The target is a substrate-binding domain-containing protein from the bacterium Thiomicrorhabdus; the sequence used here may be a single domain of it.

Target sequence: MVIVNPSVQAEDIDAQTLGRIYAMQIKNWNDGQPVRVFTFPSNSKVHHQFVISKMKIQPHQLERLWNRLIFTGTGRTPTVVKNVQEMLQKVKSTPGAIGYVTDSDVTSDVKVLVIGK

Starting binder, a 65-residue minibinder: SKEERFKIVMKKALKFVKKKTDEIIELLKEGAPKEAVILQINNLIEYFEDMLKMSKEFKEYLKKN

In silico complex, binder last:
Amino acid sequence: MVIVNPSVQAEDIDAQTLGRIYAMQIKNWNDGQPVRVFTFPSNSKVHHQFVISKMKIQPHQLERLWNRLIFTGTGRTPTVVKNVQEMLQKVKSTPGAIGYVTDSDVTSDVKVLVIGK
Amino acid sequence: SKEERFKIVMKKALKFVKKKTDEIIELLKEGAPKEAVILQINNLIEYFEDMLKMSKEFKEYLKKN
Repeated sequence: MVIVNPSVQAEDIDAQTLGRIYAMQIKNWNDGQPVRVFTFPSNSKVHHQFVISKMKIQPHQLERLWNRLIFTGTGRTPTVVKNVQEMLQKVKSTPGAIGYVTDSDVTSDVKVLVIGK
Repeated sequence: SKEERFKIVMKKALKFVKKKTDEIIELLKEGAPKEAVILQINNLIEYFEDMLKMSKEFKEYLKKN
């Protein structure tokens, strides 16, 4: 499940838009609020499953984009969280935040963003 | 600094190469279809191409600075 801070106005986005958000190519929601991107470690299964199933791309493609941003110093990369509890805490407390958890981990403190096909 | 950013990316690259190599070795041991092995090798090739480019850019940066 893709989750966002309650301040995020969007109710749904397509998979391409989700991919652009995580590639750090979209920096603001439609209302101008900055996007704050949170992710699990790139070597984790939950990260791999999220990238493949929701973005329809290979995880190494995303890693390559983030490496380029790091090396050039031209943008932020996503903030890495250690576990589900930290993901939920960061998303609920950070305006404009986007993250992901499994369906069973969703709480009422965060908003679920529907990902279209 | 550019030096520190280069260091960070190279360290991440070492972790990626180790992980990908382990995956390729495991696929070969399991007798996976050659298409699955080739996919992982292509991912590794693309990653190396990026590292080569960044290394060349860093070298040119040092020559100028």

The site centers on a target helix that presents polar and charged side chains (His60, Glu63, Arg64, Asn67 and Arg68), followed by the hydrophobic Ile70 and Phe71. Two binder helices lie against it. All structures and effects on binding described here are computed predictions, not measurements. Each trial makes one replacement in the template, the best design up to that point.

## Trial 1: position 50

Binder aspartate 50, which lies against target Arg64 and forms a salt bridge with it, is changed to methionine. The model predicts a weaker interface, and the template is kept. The variant cannot be placed reliably on the target, so its contacts are unknown. Removing a carboxylate from beside an arginine is a plausible cause.

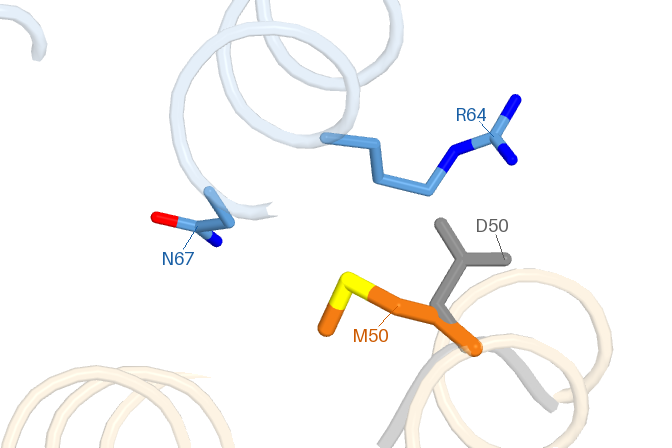
Aspartate 50 to methionine near target Arg64 and Asn67, with the old side chain gray, the new one orange and target residues blue. Throughout, dashed lines are the polar contacts of just the one model drawn; the description keeps to bonds found in a majority of the models.

## Trial 2: position 12

Binder lysine 12, which pairs with target Glu63 and packs against Ile70, is changed to arginine. Predicted affinity rises, and this variant becomes the template. Arg12 keeps both interactions and adds a hydrogen bond to target Asn67. Its broad guanidinium group probably serves neighboring polar partners more easily than lysine's single amino group does.

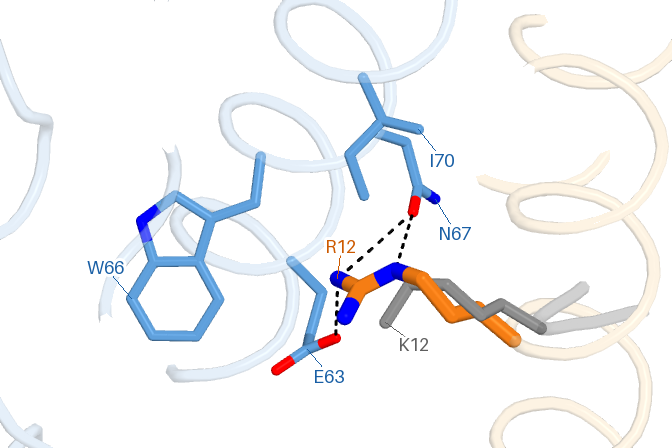
Lysine 12 to arginine, with target Glu63, Trp66, Asn67 and Ile70.

## Trial 3: position 47

Binder tyrosine 47, which rests on target Arg64 and hydrogen-bonds to Asn67, is changed to phenylalanine. The variant is predicted to be the weaker binder and is set aside. Phe47 only grazes those residues. Since the side chains differ by just a hydroxyl, that group's hydrogen bond likely helps seat the ring.

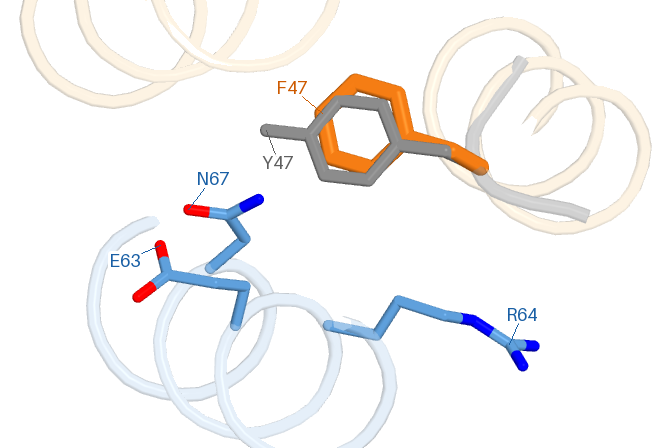
Tyrosine 47 to phenylalanine, with target Glu63, Arg64 and Asn67.

## Trial 4: position 47

Binder tyrosine 47, still in contact with target Arg64 and Asn67, is changed to threonine. In the model this weakens the interface, so the tyrosine stays. Thr47 merely brushes target His60, while binder Asp50 and Met54 lose their packing on target Arg64 and Asn67, respectively. A hydroxyl on so short a side chain apparently cannot reach Asn67.

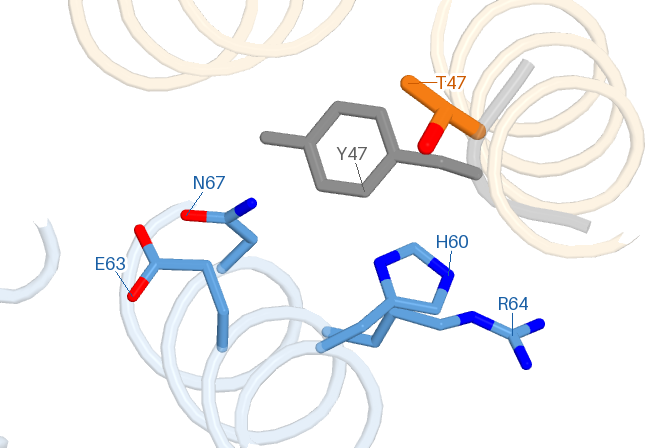
Tyrosine 47 to threonine, with target His60, Glu63, Arg64 and Asn67.

## Trial 5: position 47

Binder tyrosine 47, the partner of target Arg64 and Asn67, is changed to aspartate. Computed affinity falls, and the template is unchanged. Asp47 forms no salt bridge with Arg64 and scarcely meets target His60, which loses its hydrogen bond to binder Asn43. Taken together, the replacements here suggest a need for both the ring's reach and the hydroxyl at its tip.

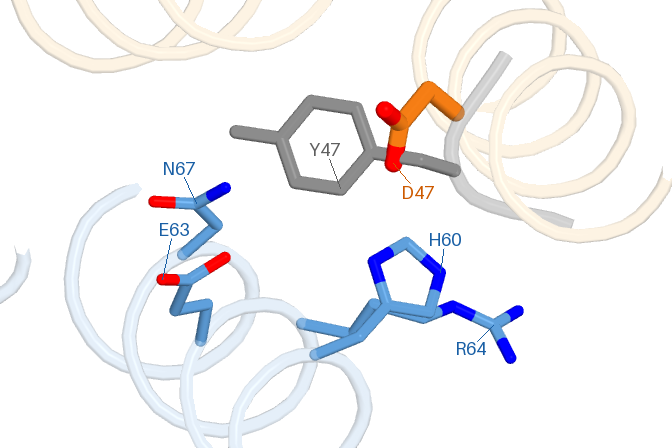
Tyrosine 47 to aspartate, with target His60, Glu63, Arg64 and Asn67.

## Trial 6: position 53

Binder lysine 53, whose positive charge lies close to that of target Arg68, is changed to arginine. The variant is expected to bind about as well as the template, which is retained. Arg53 leaves the same like charges side by side, so any repulsion presumably persists.

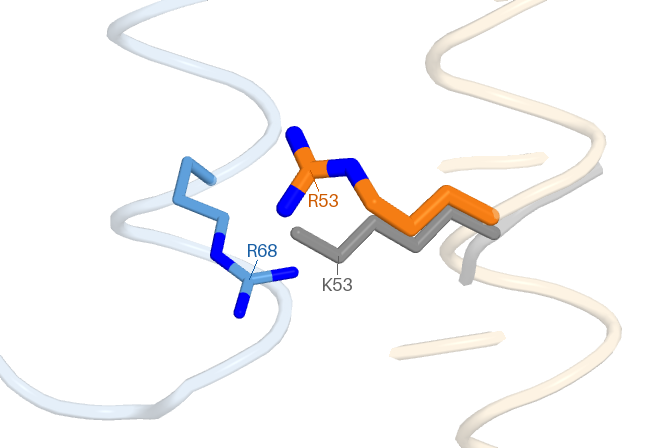
Lysine 53 to arginine, with target Arg68.

## Trial 7: position 19

Binder lysine 19, which lies against Asn43 in a target loop, is changed to phenylalanine. The model predicts a much stronger interface, and the variant becomes the template, carrying Arg12 with it. Phe19 spreads across target Asn43, Ser44, Lys45 and His48. Nearby, binder Lys15 now meets target Asn43, and binder Phe16 gains His48 and Pro59.

The ring probably supplies a broad packing surface that a flexible lysine cannot. This seems to outweigh the loss of the salt bridges from binder Glu46 and Asp50 to target Arg64, and of the hydrogen bond from binder Asn43 to target His60.

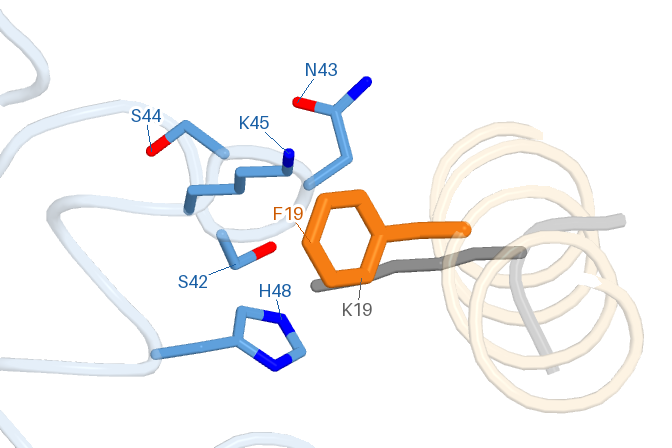
Lysine 19 to phenylalanine, with target Ser42, Asn43, Ser44, Lys45 and His48.

## Trial 8: position 16

Binder phenylalanine 16, which packs against target His48, Pro59, His60 and Glu63, is changed to leucine. Predicted affinity falls steeply, and the replacement is discarded. Leu16 retains only Glu63, and binder Lys15 and Tyr47 also lose contacts. Hydrophobicity alone appears insufficient: spanning these histidines and the proline seems to take a large, flat ring.

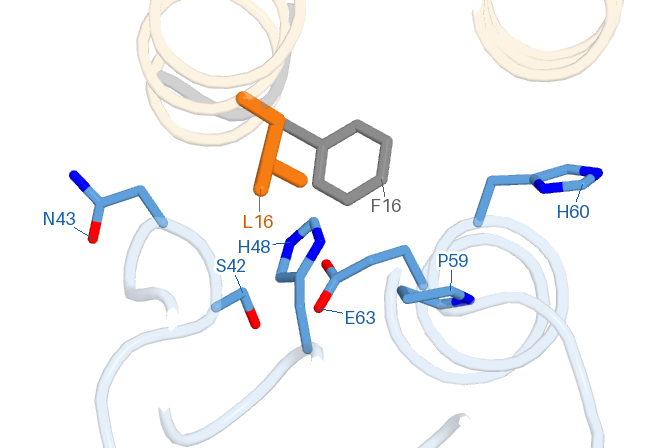
Phenylalanine 16 to leucine, with target Ser42, Asn43, His48, Pro59, His60 and Glu63.

## Trial 9: position 46

Binder glutamate 46, which touches target His60 and hydrogen-bonds to it, is changed to glycine. By prediction the variant is a far weaker binder, so the template stands. Gly46 only skims target Arg64, and binder Tyr47 also loses His60, although binder Asp50 regains its salt bridge to Arg64. Losing the hold on His60 is a likely cause, and glycine may also loosen the binder's second helix.

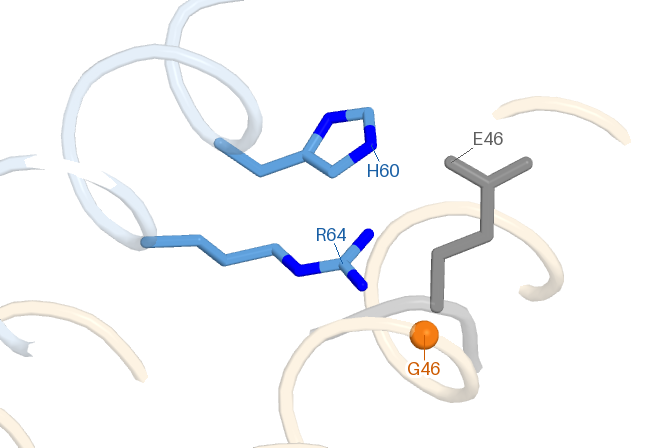
Glutamate 46 to glycine, with target His60 and Arg64.

## Trial 10: position 20

Binder lysine 20, in marginal contact with target His48, is changed to arginine. The modelled interface weakens, and the lysine is kept. Arg20 does pack against His48, while binder Glu46 trades its packing on target His60 for a salt bridge to Arg64. These shifts do not clearly explain the result.

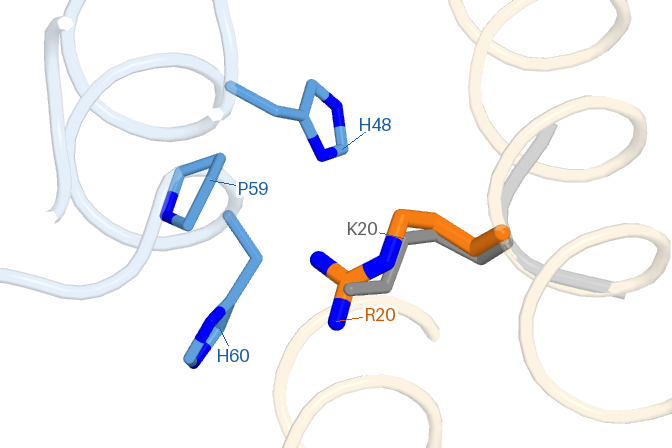
Lysine 20 to arginine, with target His48, Pro59 and His60.

## Trial 11: position 54

Binder methionine 54, which nestles against target Asn67, Arg68 and Phe71, is changed to tyrosine. Computed affinity drops, and the variant is not carried forward. Tyr54 keeps those contacts and adds a hydrogen bond to the Arg68 backbone. Farther along the interface, however, binder Phe16 loses target His48 and Pro59. The bulky ring may shift the binder, gaining locally at the expense of packing elsewhere.

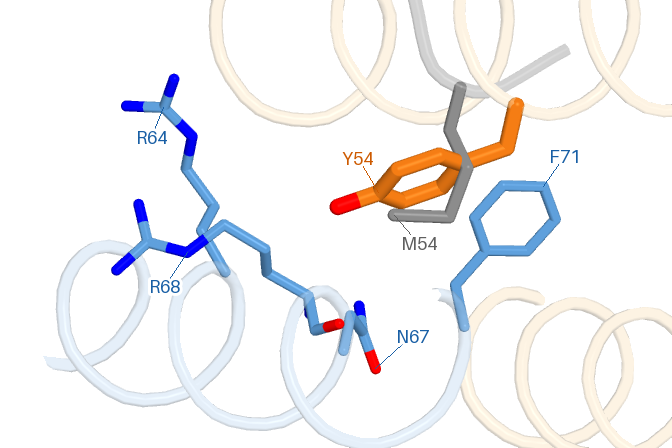
Methionine 54 to tyrosine, with target Arg64, Asn67, Arg68 and Phe71.

## Trial 12: position 19

Binder phenylalanine 19, which covers target Asn43, Ser44, Lys45 and His48, is changed to tyrosine. The variant is predicted to be about an equally good binder, and Phe19 remains. Tyr19 covers the same residues, suggesting that the ring does the work and the hydroxyl is simply tolerated.

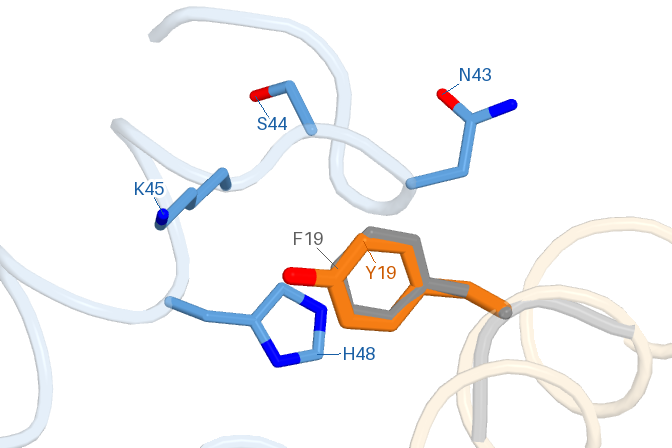
Phenylalanine 19 to tyrosine, with target Asn43, Ser44, Lys45 and His48.

## Trial 13: position 54

Binder methionine 54, in contact with target Asn67, Arg68 and Phe71, is changed to arginine. The model predicts a greatly weakened interface, and the template is retained. No dependable binding geometry emerges from which to read contacts. A positive charge beside target Arg68 and Phe71 is probably unfavorable; with the tyrosine result, this points to a slender, uncharged side chain here.

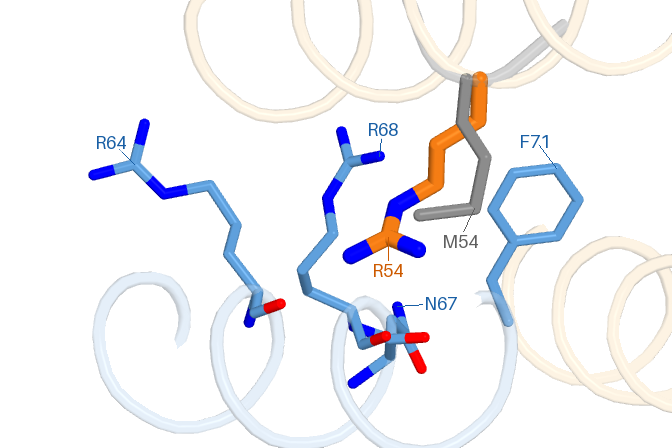
Methionine 54 to arginine, with the variant laid onto the template's pose beside target Arg64, Asn67, Arg68 and Phe71.

## Trial 14: position 19

Binder phenylalanine 19, lying across target Asn43, Ser44, Lys45 and His48, is changed to asparagine. Expected affinity declines, so the phenylalanine stays. Asn19 hardly reaches target Asn43, and the contacts that binder Lys15 and Phe16 gained in trial 7 disappear. The earlier salt bridges to target Arg64 return, but apparently cannot make up for the aromatic packing.

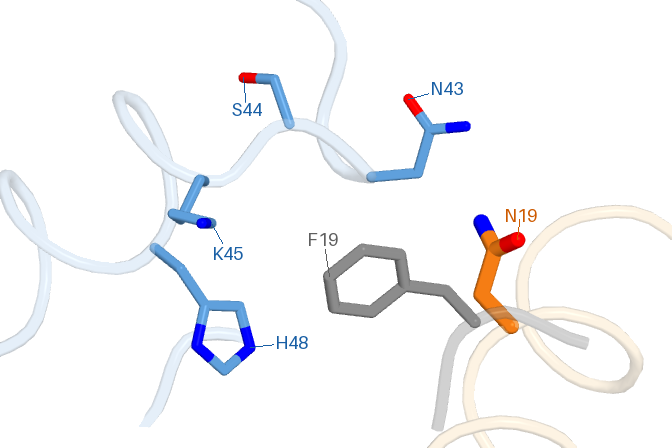
Phenylalanine 19 to asparagine, with target Asn43, Ser44, Lys45 and His48.

## Trial 15: position 8

Binder isoleucine 8, which touches target Ile70, is changed to valine. The variant is predicted to bind about as well, and the template is unchanged. Val8 still meets Ile70, so isoleucine's extra carbon seems to contribute little.

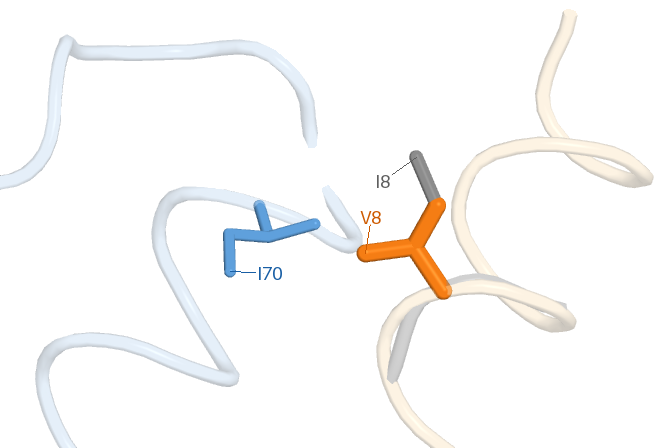
Isoleucine 8 to valine, with target Ile70.

## Trial 16: position 9

Binder valine 9, which sits against target Asn67, Ile70 and Phe71, is changed to leucine. In the model the interface weakens, and the valine is kept. Leu9 loses Ile70, while binder Phe16 loses target Pro59 and binder Tyr47 loses target His60. The longer side chain probably fits this space poorly and nudges the binder out of place.

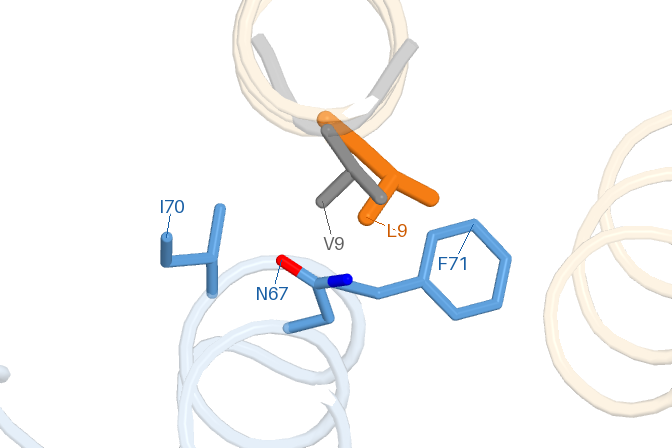
Valine 9 to leucine, with target Asn67, Ile70 and Phe71.

## What the predictions favor

The best design is the template from trial 7, combining lysine 12 to arginine with lysine 19 to phenylalanine. It is predicted to bind far better than the starting design, and its interface is modelled with confidence.

Final binder: SKEERFKIVMKRALKFVKFKTDEIIELLKEGAPKEAVILQINNLIEYFEDMLKMSKEFKEYLKKN

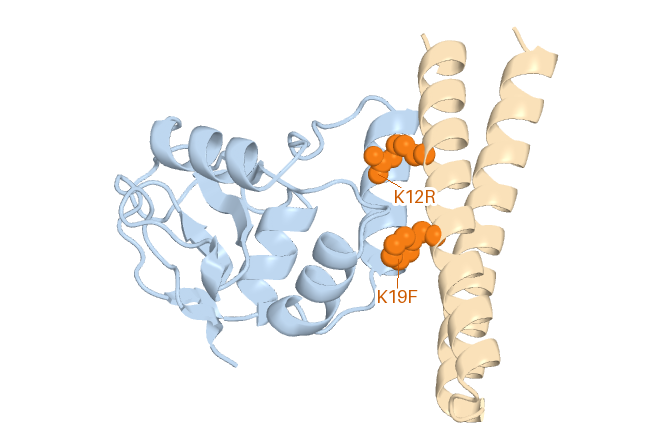
The final complex, with the target pale blue, the binder pale orange and the side chains that differ from the start as orange spheres.

At one end of the site, the predictions favor aromatic rings: phenylalanine at binder position 16, against target His48, Pro59 and His60, and phenylalanine or tyrosine at 19, over target Asn43 to Lys45 and His48. In the middle they favor polar groups that reach their partners: binder Arg12 for target Glu63 and Asn67, Glu46 for His60, and Tyr47 for Asn67. Binder Asp50 is also worth keeping, and in the final design it pairs with target Arg68.

Around target Ile70 and Phe71, the preference is for modest hydrophobic side chains: isoleucine or valine at binder position 8, valine at 9 and methionine at 54. The predictions argue against smaller side chains at 16, 19, 46 and 47, extra bulk at 9 and 54, and arginine at 20 or 54. They also caution against adding a hydrogen bond or salt bridge at the cost of the aromatic packing around target His48.